Interviewer: The target is the tail terminator, with this sequence: MSARHFIYGSMVEDSELLELVGELNPRIFAKKTMTSSKEIHPFIVYKLGNETLEVANEEWEASRQFFQIWVHDYHDSDTGDYETIDKVIERLRKIFYLKNSKEEGVWITNWVETSQDLNDDTLNTLFKYVRFQLIRRAQ

The starting nanobody is: QVQLQESGGGLVQPGGSLRLSCAASGSLENVFQLGWYRQAPGKQRELVAAIRSSGRTAYADSVKGRFTISRDNAKNTVYLQMNSLKPEDTAVYYCTARDYEIESDYWGQGTQVTVSS

This is the structural model for those sequences.
Amino acid sequence: MSARHFIYGSMVEDSELLELVGELNPRIFAKKTMTSSKEIHPFIVYKLGNETLEVANEEWEASRQFFQIWVHDYHDSDTGDYETIDKVIERLRKIFYLKNSKEEGVWITNWVETSQDLNDDTLNTLFKYVRFQLIRRAQ
Amino acid sequence: QVQLQESGGGLVQPGGSLRLSCAASGSLENVFQLGWYRQAPGKQRELVAAIRSSGRTAYADSVKGRFTISRDNAKNTVYLQMNSLKPEDTAVYYCTARDYEIESDYWGQGTQVTVSS
Repeated sequence: MSARHFIYGSMVEDSELLELVGELNPRIFAKKTMTSSKEIHPFIVYKLGNETLEVANEEWEASRQFFQIWVHDYHDSDTGDYETIDKVIERLRKIFYLKNSKEEGVWITNWVETSQDLNDDTLNTLFKYVRFQLIRRAQ
Repeated sequence: QVQLQESGGGLVQPGGSLRLSCAASGSLENVFQLGWYRQAPGKQRELVAAIRSSGRTAYADSVKGRFTISRDNAKNTVYLQMNSLKPEDTAVYYCTARDYEIESDYWGQGTQVTVSS
């Protein structure tokens, strides 16, 4: 099982996250280009970084890989705020709090950073991102 | 890639039941969700039921309590049990498989369900 399977699976199996981003058709994307629309918010985009060697010996190897999750919410100048975004990020931090998985070979996840308040004028959204790392068995 | 074969559609009276089946085959390693869409004449397709690899299910509000999605992992077959059928359930029902790597659905050919007295 891959790191991507682990990251995506951890999110879509969490009922509290899905209450925020949709239960039947969760708004969690890796590659889709989003267009502006009130009806599809809040939404999540996630991306994996480079996988690099963490430790190796003659018997086994472990790798490190960062992953980053962007949380967008529709920006309406009269009603937009970061409250929903912060709820989503708080839930993501609980999902990936020192998480492990035997099936995917994930030993641990760690929170790395949470961004400041940001906005995207092209998508007409407010957003923040959270970054994690995972350490997993390479072979 | 992924092939989906549906069966079980037909004509049924209001209040009746029908069970749809969908056999999935091909490259299934990236398929995280199997589900059923429907499309009534003149309407957009809507996702009515989904089952995830974990066995977790989800339903549209319009079918909750009446439809049940289930999966036989040994046969890679997904079922939609439709009870208490109403005329507004009349539609072409499509089996779908969602691949999380390409973020796209594979689709079956569809099976007609008609609820009429």

Designer: All structures and effects on binding here are computed, not measured.

Interviewer: Numbering each chain sequentially, what happens when the binder takes F32N in CDR1, S54D in CDR2 and E103L in CDR3?

Designer: Predicted binding is much weaker, so the starting design remains the parent, the best design so far. There, F32 rests against the target's helix at H5, Y8, G9 and V12, S54 hydrogen-bonds to target E13, and E103 hydrogen-bonds to the target's loop backbone at A30, K31 and K32. The variant cannot be placed reliably, and no single change can be blamed.

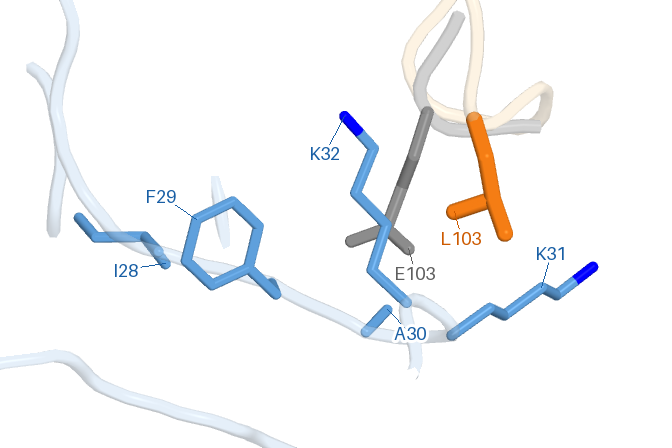
E103L is overlaid on the parent's pose near target F29 to K32, with the old side chain gray, the new one orange and target residues blue. In every panel, a dashed line is a polar contact in that particular model; the discussion ignores those that don't recur across predictions.

Interviewer: What about Y100I, in CDR3?

Designer: Predicted binding is about the same, and the parent stays. Tyrosine lies against target R4, H5 and Y8, while isoleucine keeps R4 and Y8. A sizeable hydrophobic side chain seems sufficient in this parent.

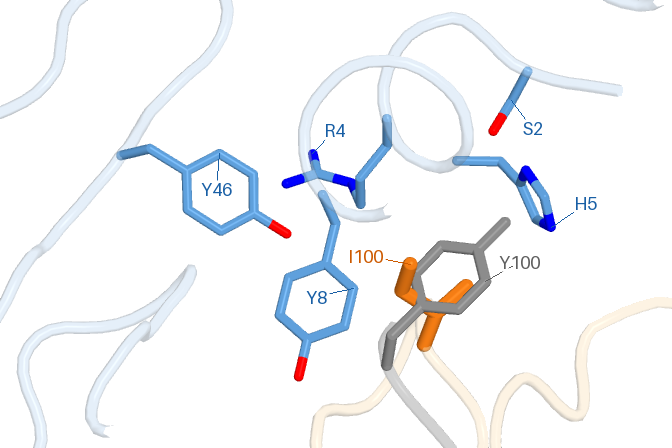
Y100I is shown with target R4, H5 and Y8.

Interviewer: And R98N, in the same loop?

Designer: It is predicted to impair binding and is dropped. The arginine hydrogen-bonds to target N25. Asparagine may be too short to substitute, but the variant's placement is too uncertain to tell.

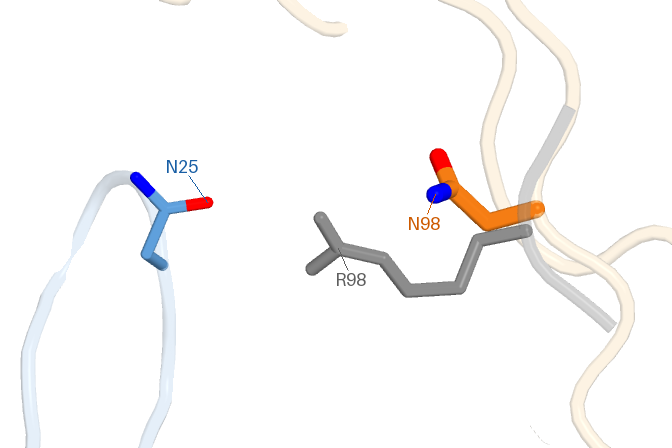
R98N is shown beside target N25.

Interviewer: How does E101L in CDR3 fare?

Designer: The modelled interaction gets much stronger, and this becomes the parent. Glutamate forms a salt bridge with target R4; leucine instead nestles against that arginine and keeps the backbone hydrogen bond to target K31. Binder Y100 also gains a hydrogen bond to the backbone of target H5, while binder R52 loses one to that of target L24. Perhaps the salt bridge does not repay the cost of stripping water from the glutamate.

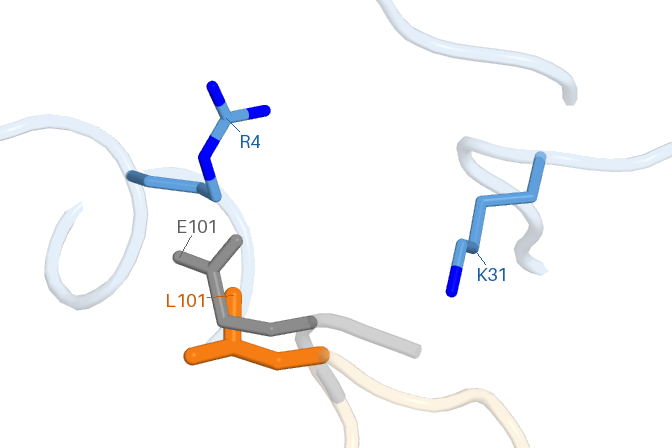
E101L is shown with target R4 and K31.

Interviewer: What does Y100H do on that parent?

Designer: It is expected to reduce affinity, so tyrosine stays. Histidine still meets target H5 and Y8, but loses R4 and the bond to the H5 backbone, although binder R52 regains its bond to target L24. Since isoleucine is tolerated in the earlier parent, histidine's greater polarity is a plausible cause.

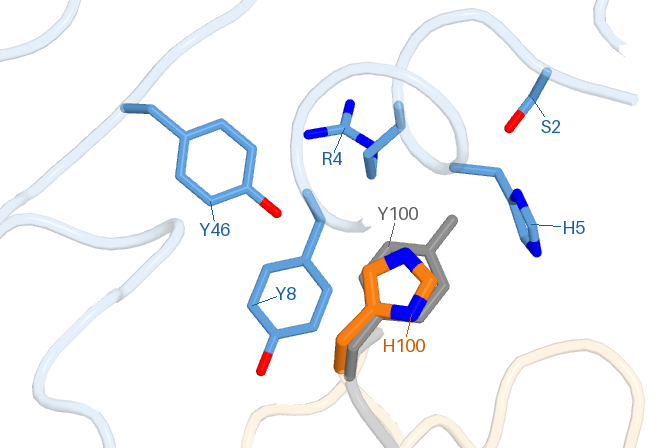
Y100H is shown near target R4, H5 and Y8.

Interviewer: What comes of T57A, in CDR2?

Designer: It is predicted to improve binding and is carried forward. Neither threonine nor alanine touches the target consistently, so the contacts do not explain the gain.

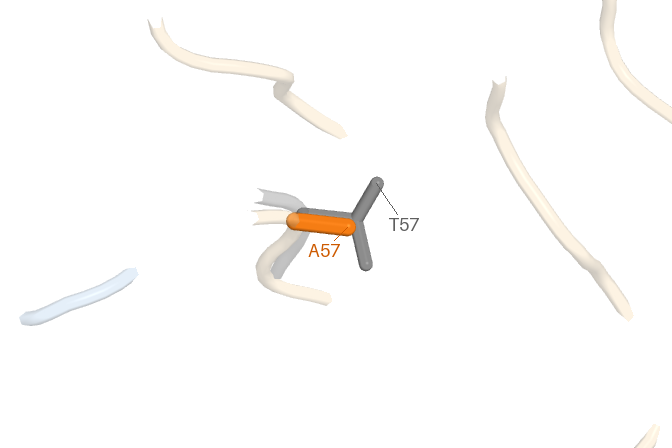
T57A is shown with no target residue close enough to draw.

Interviewer: And N30Q, in CDR1?

Designer: Predicted binding is weaker, and N30 is kept. Asparagine only grazes target H5, and the longer glutamine finds no lasting contact. The neighbouring binder residue E29 loses its backbone hydrogen bond to H5, suggesting an effect on the loop's shape.

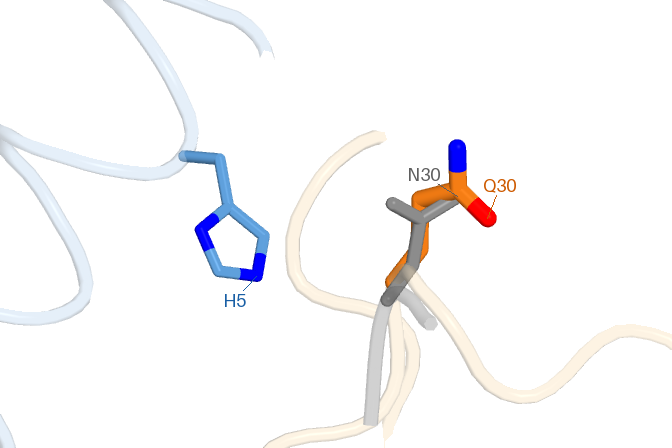
N30Q is shown beside target H5.

Interviewer: How about S54A?

Designer: The modelled interaction is essentially unchanged, and the parent stands. Alanine lacks the hydroxyl that bonds to target E13, but the backbone bond to E13 survives, and binder R52 picks up contact with target L18. The hydroxyl appears dispensable.

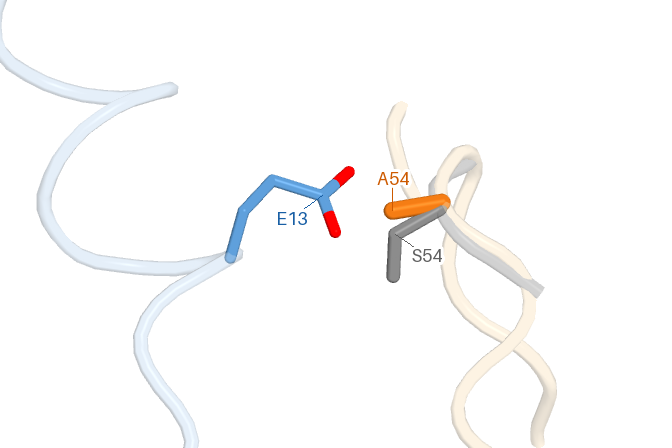
S54A is shown beside target E13.

Interviewer: What happens with F32L?

Designer: This change is predicted to weaken binding and is set aside. Leucine reaches target H5 and Y8, but not G9 and V12. The backbone hydrogen bonds from binder E29 to target H5 and from binder S53 to target E13 also go. Glycine leaves a hollow on a helix surface, which the broad phenylalanine ring probably covers better.

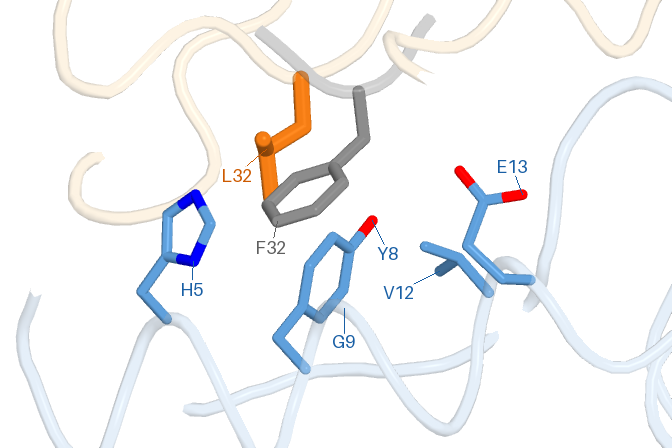
F32L is shown with target H5, Y8, G9 and V12.

Interviewer: And E103D?

Designer: The modelled interaction gets weaker, so glutamate remains. Aspartate still bonds to the backbone of target A30, K31 and K32, though it leans on K32 in place of K31. Binder E29 and S53 again lose their backbone bonds to the target's helix. My inference is that the shorter side chain holds the loop only by shifting the binder elsewhere.

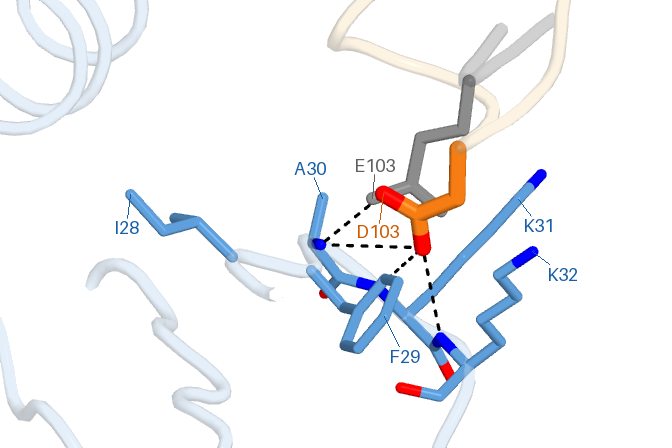
E103D is shown with target I28 through K32.

Interviewer: This round combines S54H and R56G in CDR2 with Y100A. What is the result?

Designer: Predicted binding is far weaker, and none is kept. Histidine touches target E13 without serine's hydrogen bonds, and glycine gives up arginine's contact with target S15. Alanine merely brushes target Y8 and Y46, where tyrosine covers R4, H5 and Y8. Binder F32 also loses target V12, and binder S53 its bond to E13. Removing the tyrosine's bulk is a likely contributor, but this round does not isolate it.

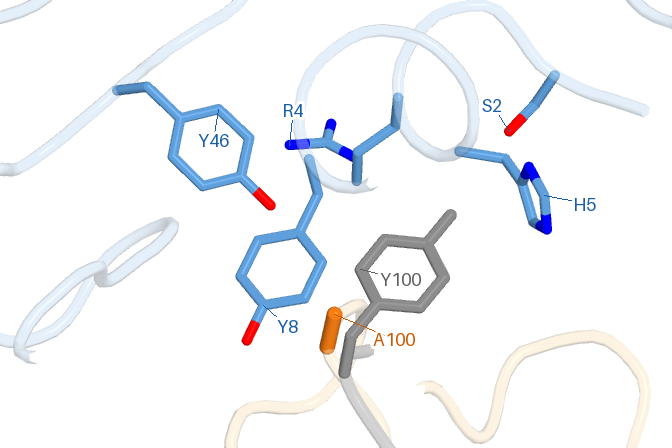
Y100A is shown with target R4, H5, Y8 and Y46.

Interviewer: What about R56T alone?

Designer: Expected affinity hardly moves, so the parent is retained. Arginine rests on target S15, whereas threonine scarcely reaches it. That contact seems to contribute little.

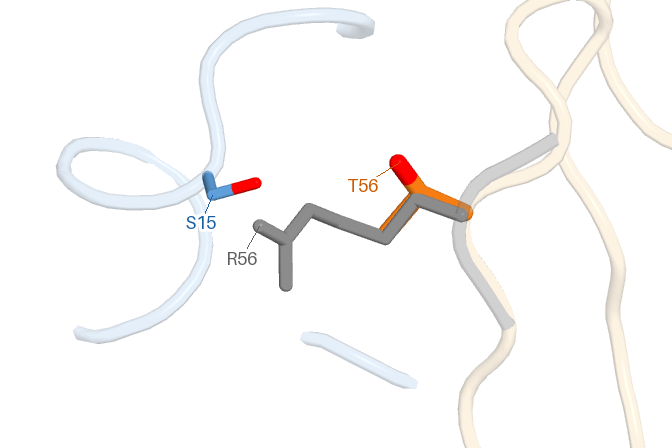
R56T is shown beside target S15.

Interviewer: And L101V?

Designer: Predicted binding holds level, and leucine stays. The smaller valine gives up the contact with target R4 and only skims K31. This suggests that the gain from E101L owes more to replacing glutamate with something nonpolar than to leucine's particular fit.

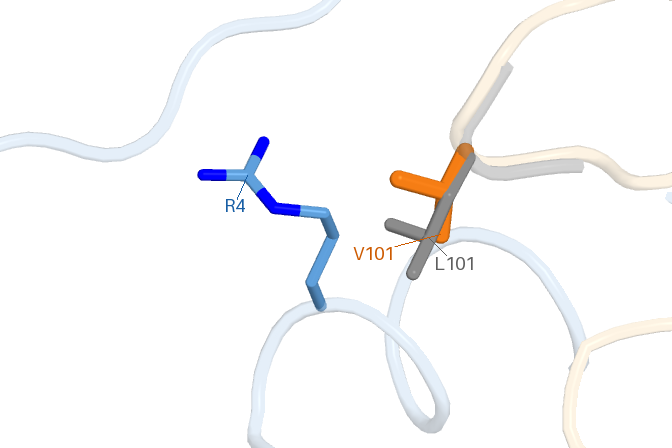
L101V is shown beside target R4.

Interviewer: How do S53R and R56S in CDR2 fare together with R98Y in CDR3?

Designer: Together they are expected to enhance affinity, and all three enter the parent. R53 keeps serine's backbone bond to target E13, S56 lets go of target S15, and Y98 trades the hydrogen bond to target N25 for a light touch on Y8. Elsewhere, binder Q33 gains a hydrogen bond to the backbone of target L24, and binder R52 exchanges target P26 for L18. The benefit may lie in these indirect adjustments, but no one change can take the credit.

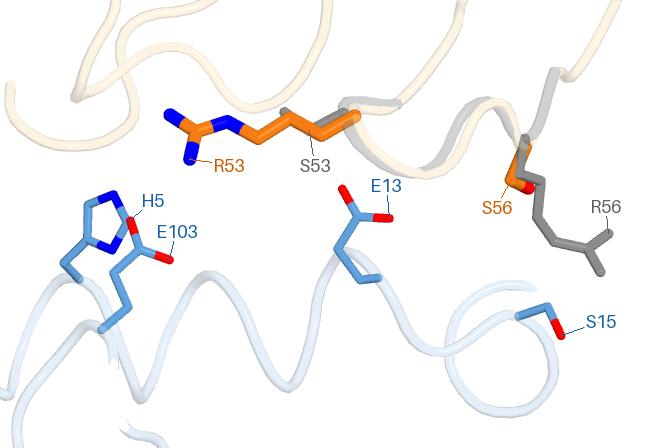
S53R and R56S are shown with target H5, E13, S15 and E103.

Interviewer: What does L101V do in this parent?

Designer: It makes no appreciable difference to predicted binding and is not adopted. Again leucine's contact with target R4 gives way to a glancing one with K31, so the tolerance holds in both backgrounds.

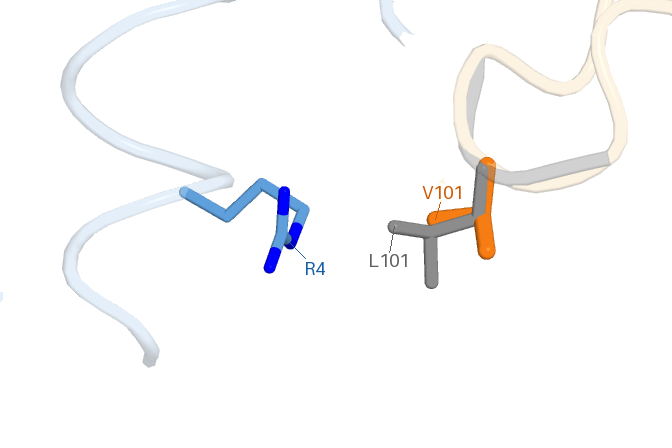
L101V is shown near target R4.

Interviewer: Which design is best overall?

Designer: The one carrying S53R, R56S, T57A, R98Y and E101L. Its predicted binding is much stronger than the starting design's, and its interface is modelled with confidence.

Its sequence is: QVQLQESGGGLVQPGGSLRLSCAASGSLENVFQLGWYRQAPGKQRELVAAIRRSGSAAYADSVKGRFTISRDNAKNTVYLQMNSLKPEDTAVYYCTAYDYLIESDYWGQGTQVTVSS

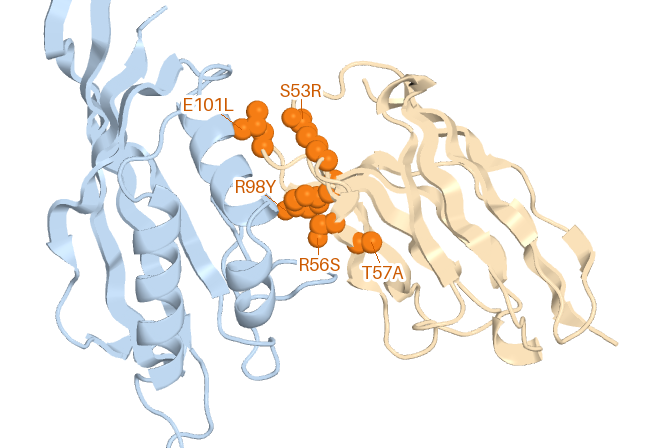
The final complex is shown with the target pale blue, the binder pale orange and side chains that differ from the start as orange spheres.

Interviewer: So what does this target want from a binder?

Designer: The predictions favor hydrophobic cover for the target's helix from R4 to V12. Binder position 32 does better with phenylalanine than leucine, and position 100 suits a bulky, largely nonpolar residue such as tyrosine. At 101, leucine or valine is preferred to glutamate, despite the target's arginine nearby. At 103, the predictions favor glutamate over aspartate for bonding to the target's loop backbone from A30 to K32.

Around these, the binder's backbone bonds to target H5 through E29, and to target E13 through R53 and S54. Binder Q33, L47, R52 and A58 meet the target's loop from E23 to N25, though their preferences are untested. Position 54 tolerates alanine, 56 tolerates threonine, and alanine is favored at 57 for reasons the contacts leave open.

The predictions argue against shortening F32 or E103, lengthening N30, or placing histidine at 100. They also disfavor asparagine at 98, although the best design does without that position's hydrogen bond to target N25.